# A minibinder against a LuxR-family response regulator

Our target came from a bacterial two-component transcriptional response regulator of the LuxR family: MLVDDHSAFRQALAFVIGREADVEVVAQAGSIGEARRSLAGVDVAVVDLNLSDGDGVTLIPNLRSANPSGAVLVLSGTADRVHFARAVEAGAAGVLHKTTPLNDILDAIRQLRDGKPLLSTAEVIELLRLAGSRRERDRDATQAYAKLTARERDMLQGLADGLGDKDLAERYSLSVDTVRTHMVNLLRKLGVGSRLQALLFAVRLGVITIE

We started from this 94-residue minibinder: GLDERWRRTFFRAMRRFRRIKRAVKRFNGDDDDPDPNDPLNVLYRQFSLVAARMADLLIRFISHGTATPEELAEYLELERLSDIIFRRFLRVAS

The two are predicted to dock like this:
Amino acid sequence: MLVDDHSAFRQALAFVIGREADVEVVAQAGSIGEARRSLAGVDVAVVDLNLSDGDGVTLIPNLRSANPSGAVLVLSGTADRVHFARAVEAGAAGVLHKTTPLNDILDAIRQLRDGKPLLSTAEVIELLRLAGSRRERDRDATQAYAKLTARERDMLQGLADGLGDKDLAERYSLSVDTVRTHMVNLLRKLGVGSRLQALLFAVRLGVITIE
Amino acid sequence: GLDERWRRTFFRAMRRFRRIKRAVKRFNGDDDDPDPNDPLNVLYRQFSLVAARMADLLIRFISHGTATPEELAEYLELERLSDIIFRRFLRVAS
């Protein structure tokens, strides 16, 4: 699904994406209101941060309701770290600048479809350091982590290692659907809305190994 | 302005591409292995490549706010090529 109020940009992007054999643009919207009226359970939604009728990140809860395993990629015309941090806090799986080459946008869509993180653990650490974000040494966060099963901790470490759903399924002799179920449960137990937020949580707590 | 011209010509190319695509679909029907050398299938691929490059240049122009002299010249040539391919399509489809 593509949500962008710049119709020429949106249609050009949809055309280029639509030439790929492994990706299909199943819906387009020019506004938040239009997007909400035509919600579809999509694997990846690409959403502009600034829309004429508001902040595009407000769609994230609606998109998660339609597909809990889906991911939201935010495109932004602004390179400001504050705007990027707000999108991530709202549950975006990744944020790219609109000047990002089309091939890199396509690669990001494919990675998110496959459950792979767009940012490495090292990149997440650097993002948190540069953003000047509050340090969270919360008892509630430590308790939430303690409630994870061994399998759920394995999934969290797999995200930190850059592994996607298929890689984890092979590694642990599970189906892809079972991996996705563990991921949804992991996110719920941590009280986070995306795999990126789960990785941020783990980095802030210092509970994962960095390579 | 230049932005308005590029948007108009891109939208025209998209309307023409949809027309070509419909004609190719009617001609091939449900054939899973259409002849790649048939004139309609050749024109479809040629137009698709030209339109994709026009889309790429338009995205870059909108995102960066400017176009180099080389990008401007290329977009004008792509407009011309898209017109030539579409005229050939009209002759073959008639």

The site on the target was mostly helical. It ran from S7 through A8, F9, Q11, A12, L13, F15 and V16 to R19, and also took in L102, with H6, K98 and T99 in adjoining loops. The binder faced it with its first two helices.

Every structure and outcome here was computed, and none was checked by experiment. A script chose the mutations, and each mutant was built on the best design so far and compared with it.

## The face of the binder's second helix

The first mutant carried A51->V and L58->V. Binder A51 had rested on target F15, while L58 had only grazed target A8. Predicted affinity, set against the starting design, came out about even, and neither mutation was kept. V51 still met F15 and V58 lay against target A8 and A12, but binder R7 lost its contact with A8. Gains and losses may have cancelled.

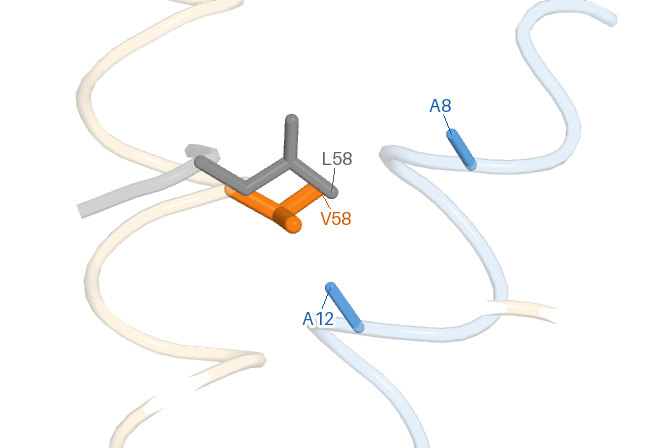
L58->V beside target A8 and A12, with the old side chain gray, the new one orange and target residues blue. Only one of the repeated predictions is pictured each time, with dashes for its possible hydrogen bonds; only those that persist from model to model count as bonds in the text.

Next came I62->A and H64->A, at the end of that helix. I62 had sat against target H6, A8 and F9, and H64 against target T99. With both alanines, the complex was expected to be far less stable. The binder could not be placed reliably. Shortening these side chains probably removed useful packing, though I could not divide the cost between them.

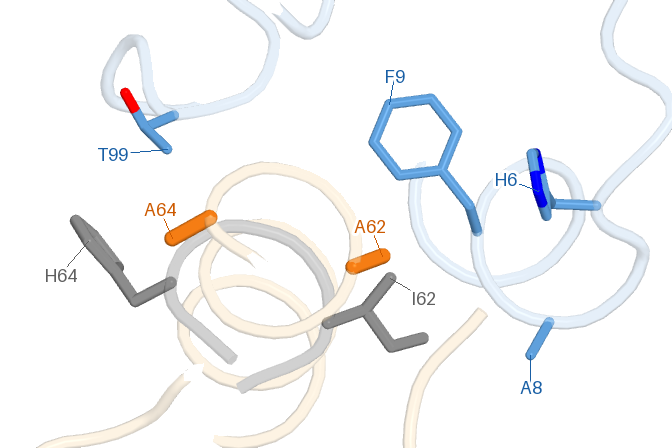
I62->A and H64->A, with target H6, A8, F9 and T99.

## Around target F15

A51->S added a hydroxyl to the small side chain lying on target F15. Introducing it was predicted to lower binding, and no dependable arrangement of the complex emerged. Since valine had been tolerated here as part of a pair, polarity seemed a likelier problem than size: a hydroxyl buried against a phenyl ring gives up water without finding a good partner.

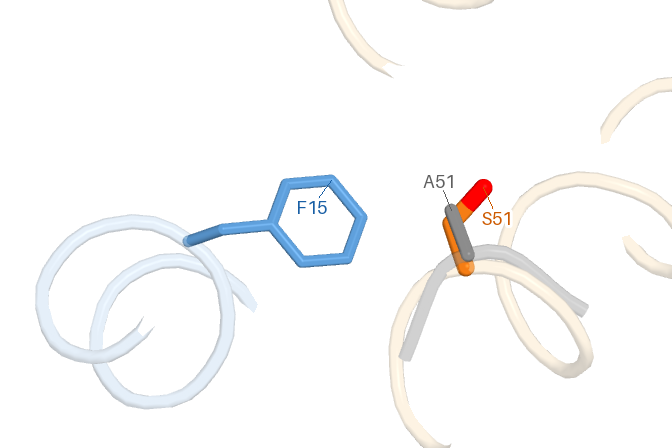
A51->S next to target F15.

F17->M and D56->P changed both helices. F17, on the first, had touched target F15, and D56, on the second, had touched target L102. In this mutant, modelled recognition of the target was far poorer than in the best design so far. Its contacts remained uncertain. Proline lacks the backbone hydrogen that a helix needs, which made it my suspect, but losing the aromatic ring may also have mattered.

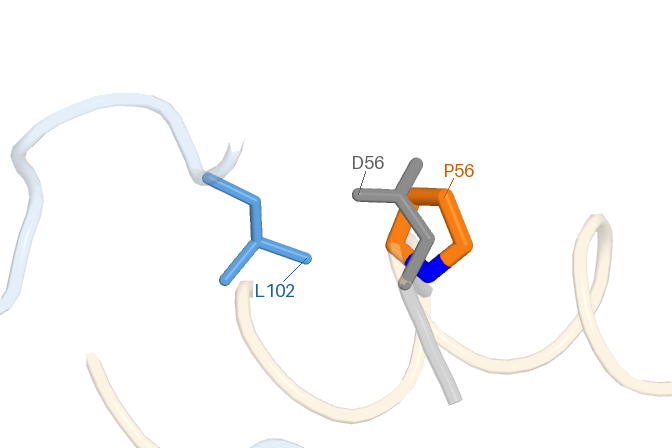
D56->P near target L102, with the mutant laid onto the earlier design's pose.

M14->E replaced a first-helix methionine that had also leaned on target F15. This mutant was predicted to be a worse binder than the best design so far, and it had no well-defined position on the target. Methionine can mould itself around a ring, whereas glutamate probably paid a price for bringing charge into that greasy cluster.

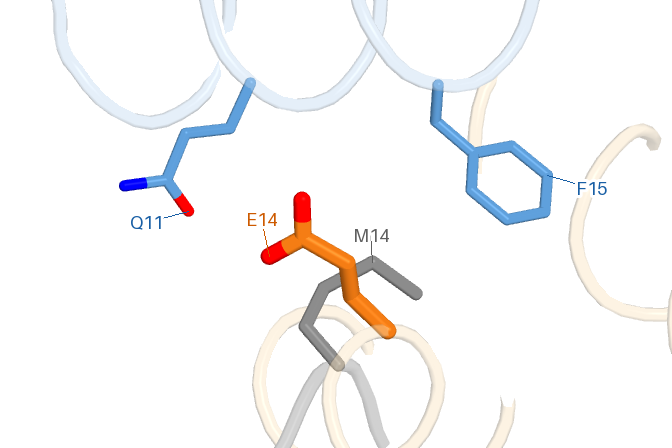
M14->E with target Q11 and F15.

Then came A52->W with I62->N. On the second helix, A52 had fitted against target F15 and R19, and I62 against target H6, A8 and F9. Computed affinity came out behind that of the best design so far, with no trustworthy structure to inspect. Tryptophan may have crowded a tight spot, asparagine may have been too polar for its neighbours, or both.

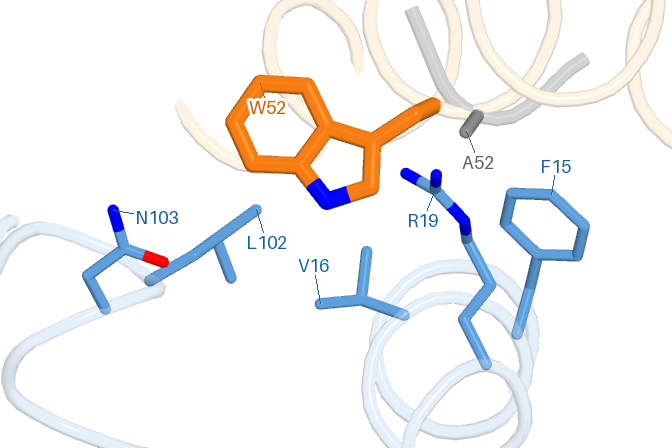
A52->W among target F15, V16, R19, L102 and N103.

## The target's K98 loop and the surface around A12

D3->Q arrived with S63->A. D3, on the first helix, had no lasting contact with the target. S63, on the second, had touched target K98 and T99 and made a hydrogen bond to the K98 backbone. With these mutations, the complex was predicted to be more stable, and both were carried forward.

Q3 made no steady contact either, and A63 kept both neighbours without the hydrogen bond. Alanine favors helices and is easy to bury, which may have outweighed the lost bond, although the pairing left the credit undivided.

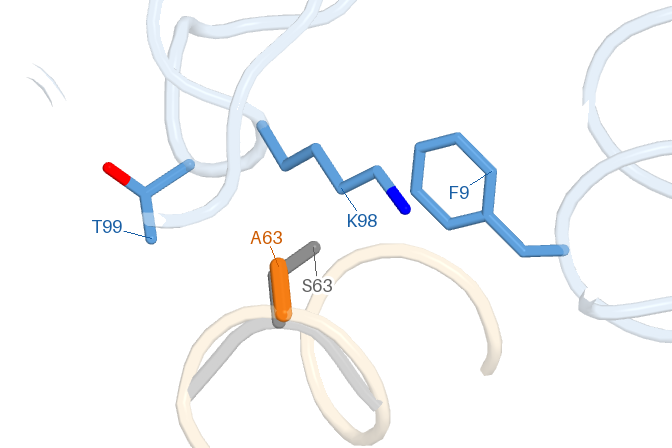
S63->A with target F9, K98 and T99.

On that background came I59->M and I62->Q. I59 had nestled among target F9, A12 and L13, one helical turn from I62 on target H6, A8 and F9. Introducing the pair sharply lowered predicted binding and left the binding geometry unresolved. The compact, branched isoleucines plausibly suited this largely nonpolar patch better than a flexible methionine and a polar glutamine.

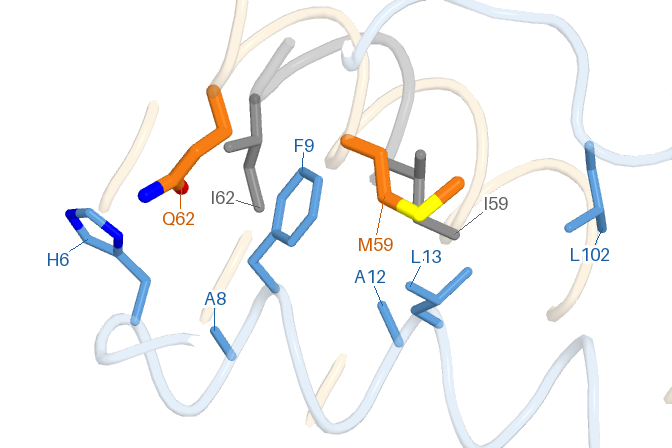
I59->M and I62->Q, with target H6, A8, F9, A12, L13 and L102.

F11->N was paired with A55->I. F11, on the first helix, had covered target A8 and Q11, while A55, on the second, had faced target A12. Predicted recognition was much poorer than in the best design so far, and no convincing complex was obtained. Two facing alanines let helices approach closely, so isoleucine might have wedged them apart. The loss of the F11 ring was an equally possible cause.

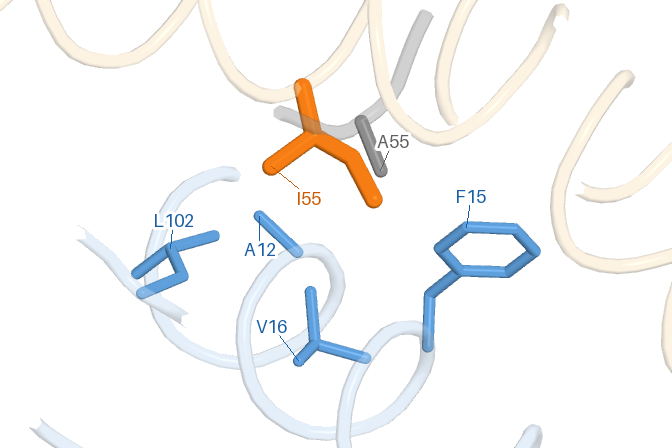
A55->I among target A12, F15, V16 and L102.

## From target R19 across to T99

L49->E changed a second-helix leucine that had only brushed target R19. This mutant was predicted to be a far better binder than the best design so far, so E49 joined Q3 and A63. The glutamate, too, made only glancing contact with R19, so the contacts did not explain the gain. My guess was longer-range attraction to the arginine, perhaps helped by removing a nonpolar side chain from the rim.

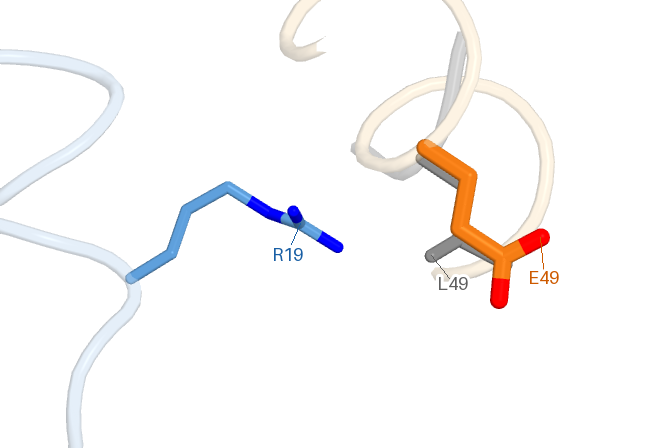
L49->E near target R19.

S48->N and A63->H lay at opposite ends of the second helix's binding face. S48 had hydrogen-bonded to target R19, and A63 had sat against target K98 and T99. Predicted affinity came out far behind that of the best design so far, and the new contacts could not be established. Asparagine may have spoiled the bond's geometry, or histidine may have been too bulky beside the loop.

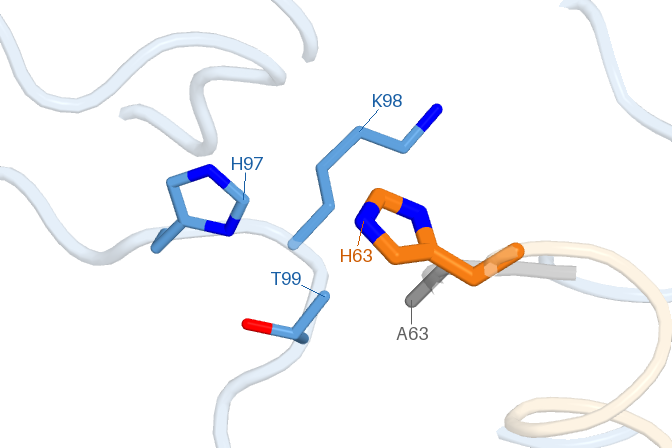
A63->H with target H97, K98 and T99.

M14->F came with A63->S, which restored the starting serine. M14 had touched target F15, and A63 target K98 and T99. Once the binder acquired both, the modelled complex was much less stable and had no reliable geometry. Serine was consistent with the earlier comparison at position 63, but a rigid ring at 14 could also have fitted badly where methionine could bend.

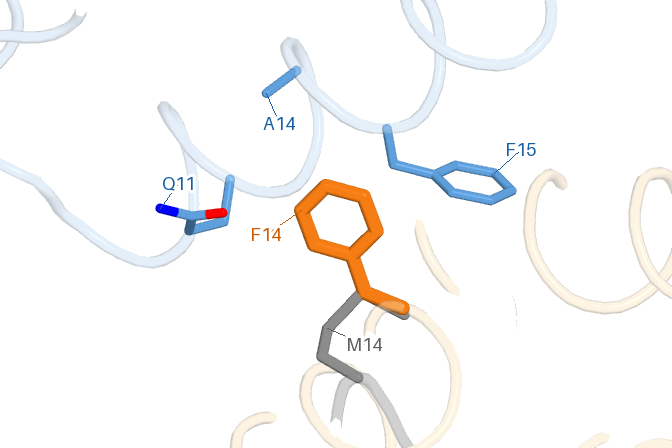
M14->F with target Q11, A14 and F15.

## Opposite target T99

H64->Q changed only the histidine that had rested on target T99 at the end of the second helix. Introducing it was predicted to lower binding greatly. Q64 still touched T99, so a missing contact was not the explanation. Perhaps a flexible amide could not reproduce the fit of the flat imidazole ring.

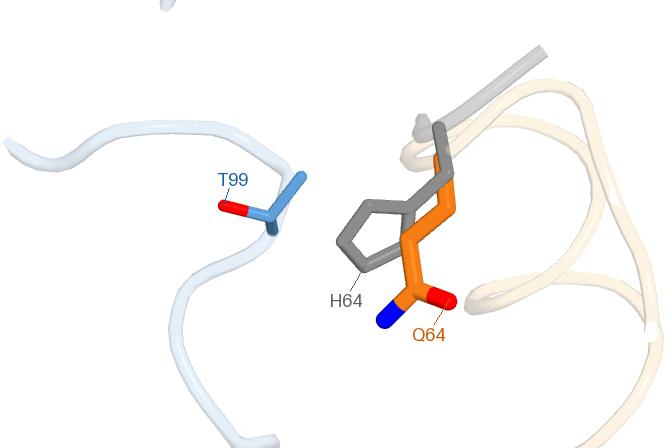
H64->Q beside target T99.

H64->L put a nonpolar side chain in place of the same histidine against target T99. Computed recognition was far poorer than in the best design so far. Leucine kept the contact too, leaving the cause unclear. With both a polar and a nonpolar substitute disfavored, I inferred that histidine's particular shape, or its role at the helix end, mattered.

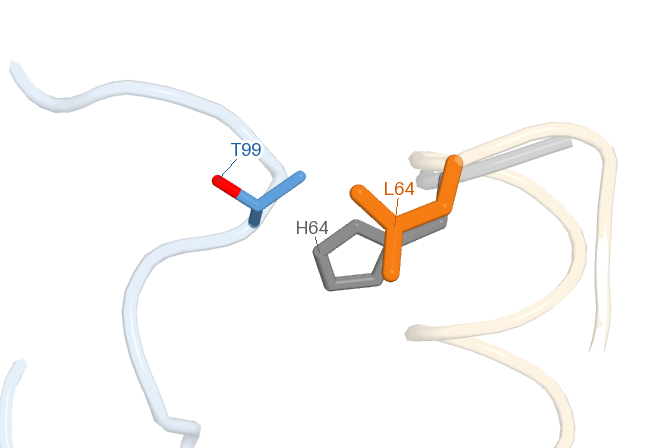
H64->L beside target T99.

## Along the target helix and beside L102

A51->D and D56->E altered the second-helix residues that had met target F15 and L102, respectively. The mutant was predicted to be a much worse binder than the best design so far, although both contacts persisted. A carboxylate against F15 looked unfavorable, echoing serine at 51, but I could not exclude a cost from the longer acid at 56.

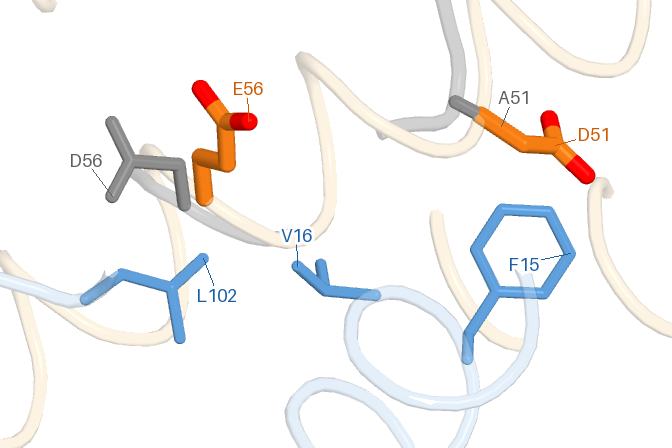
A51->D and D56->E, with target F15, V16 and L102.

F11->R replaced the first-helix ring that had lain across target A8 and Q11. Its modelled affinity, set against the best design so far, fell far behind. R11 lost A8 and scarcely reached Q11, while binder F10 picked up a contact with Q11. Arginine apparently could not supply the broad nonpolar face, a reading that also fitted the earlier mutant with asparagine here.

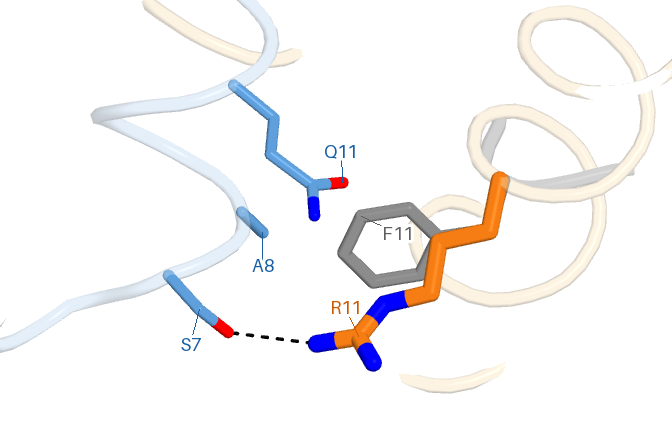
F11->R with target S7, A8 and Q11.

L58->F enlarged a second-helix residue that had just skimmed target A8. With phenylalanine there, the complex was expected to be far less stable, and the binder's placement became uncertain. The smaller valine had been tolerated in a double mutant, so there was probably too little room for a ring.

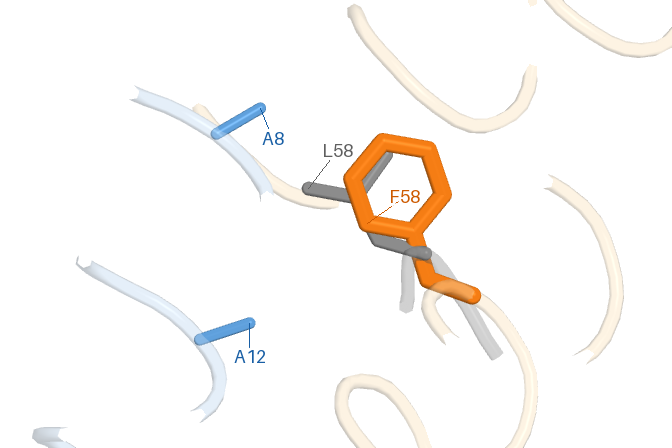
L58->F near target A8 and A12.

R7->E reversed a charge on the first helix, and D56->V removed one on the second. R7 had touched target A8, and D56 target L102. Introducing the pair raised predicted binding, and both mutations were kept.

E7 held on to A8 and added a hydrogen bond to target H6. V56 lay against L102, and binder F11 now reached target S7 as well. Either the new bond or the better match of valine to leucine could have helped; neither mutation was tried alone.

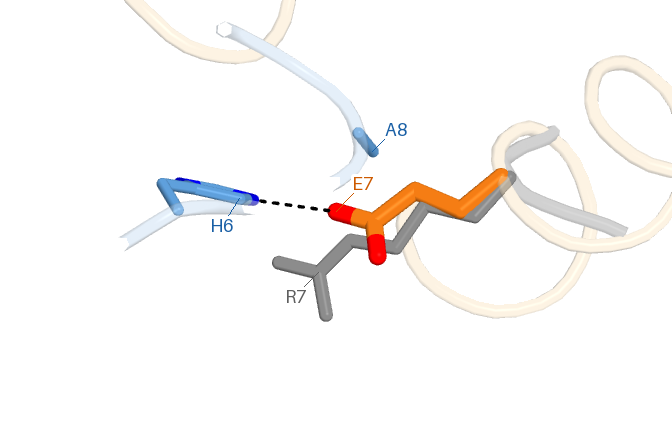
R7->E with target H6 and A8.

## The whole interface

The best design overall carried D3->Q, R7->E, L49->E, D56->V and S63->A. It was predicted to bind far better than the start, and its interface was modelled with confidence.

Its sequence was: GLQERWERTFFRAMRRFRRIKRAVKRFNGDDDDPDPNDPLNVLYRQFSEVAARMAVLLIRFIAHGTATPEELAEYLELERLSDIIFRRFLRVAS

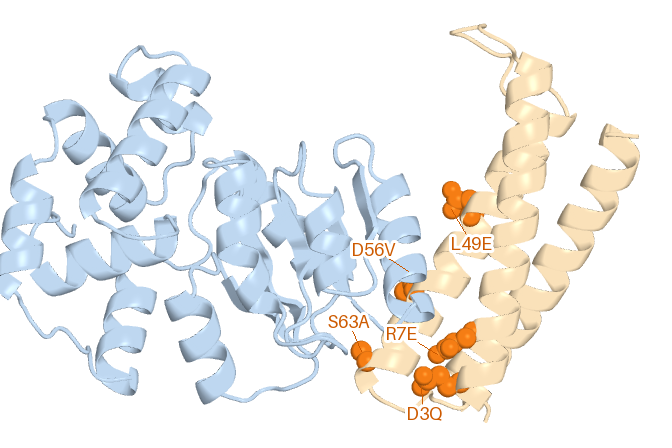
The final complex, with the target pale blue, the binder pale orange and side chains that differ from the start as orange spheres.

So what did this target want? The predictions favored a closely fitted nonpolar centre. Binder M14, F17, A51 and A52 surrounded target F15, while binder F10 and A55 met target A12. Binder I59 and I62 shared target F9, and the ring of binder F11 covered target A8 and Q11. The evidence at binder positions 17, 52, 55, 59 and 62 came only from double mutants, and F10 was never varied.

Around that centre, the predictions most clearly favored glutamate at binder position 49, near target R19, and histidine at 64, against target T99. Paired mutations also supported glutamate at 7 for target H6, serine at 48 for target R19, valine at 56 for target L102, and alanine at 63 beside the target's K98 loop.

They argued against polar or charged side chains at binder positions 11, 14 and 51, a ring at 58, and replacing H64. Less directly, they disfavored bulk at 52, 55 and 63, small or polar residues at 62, and proline within the second helix.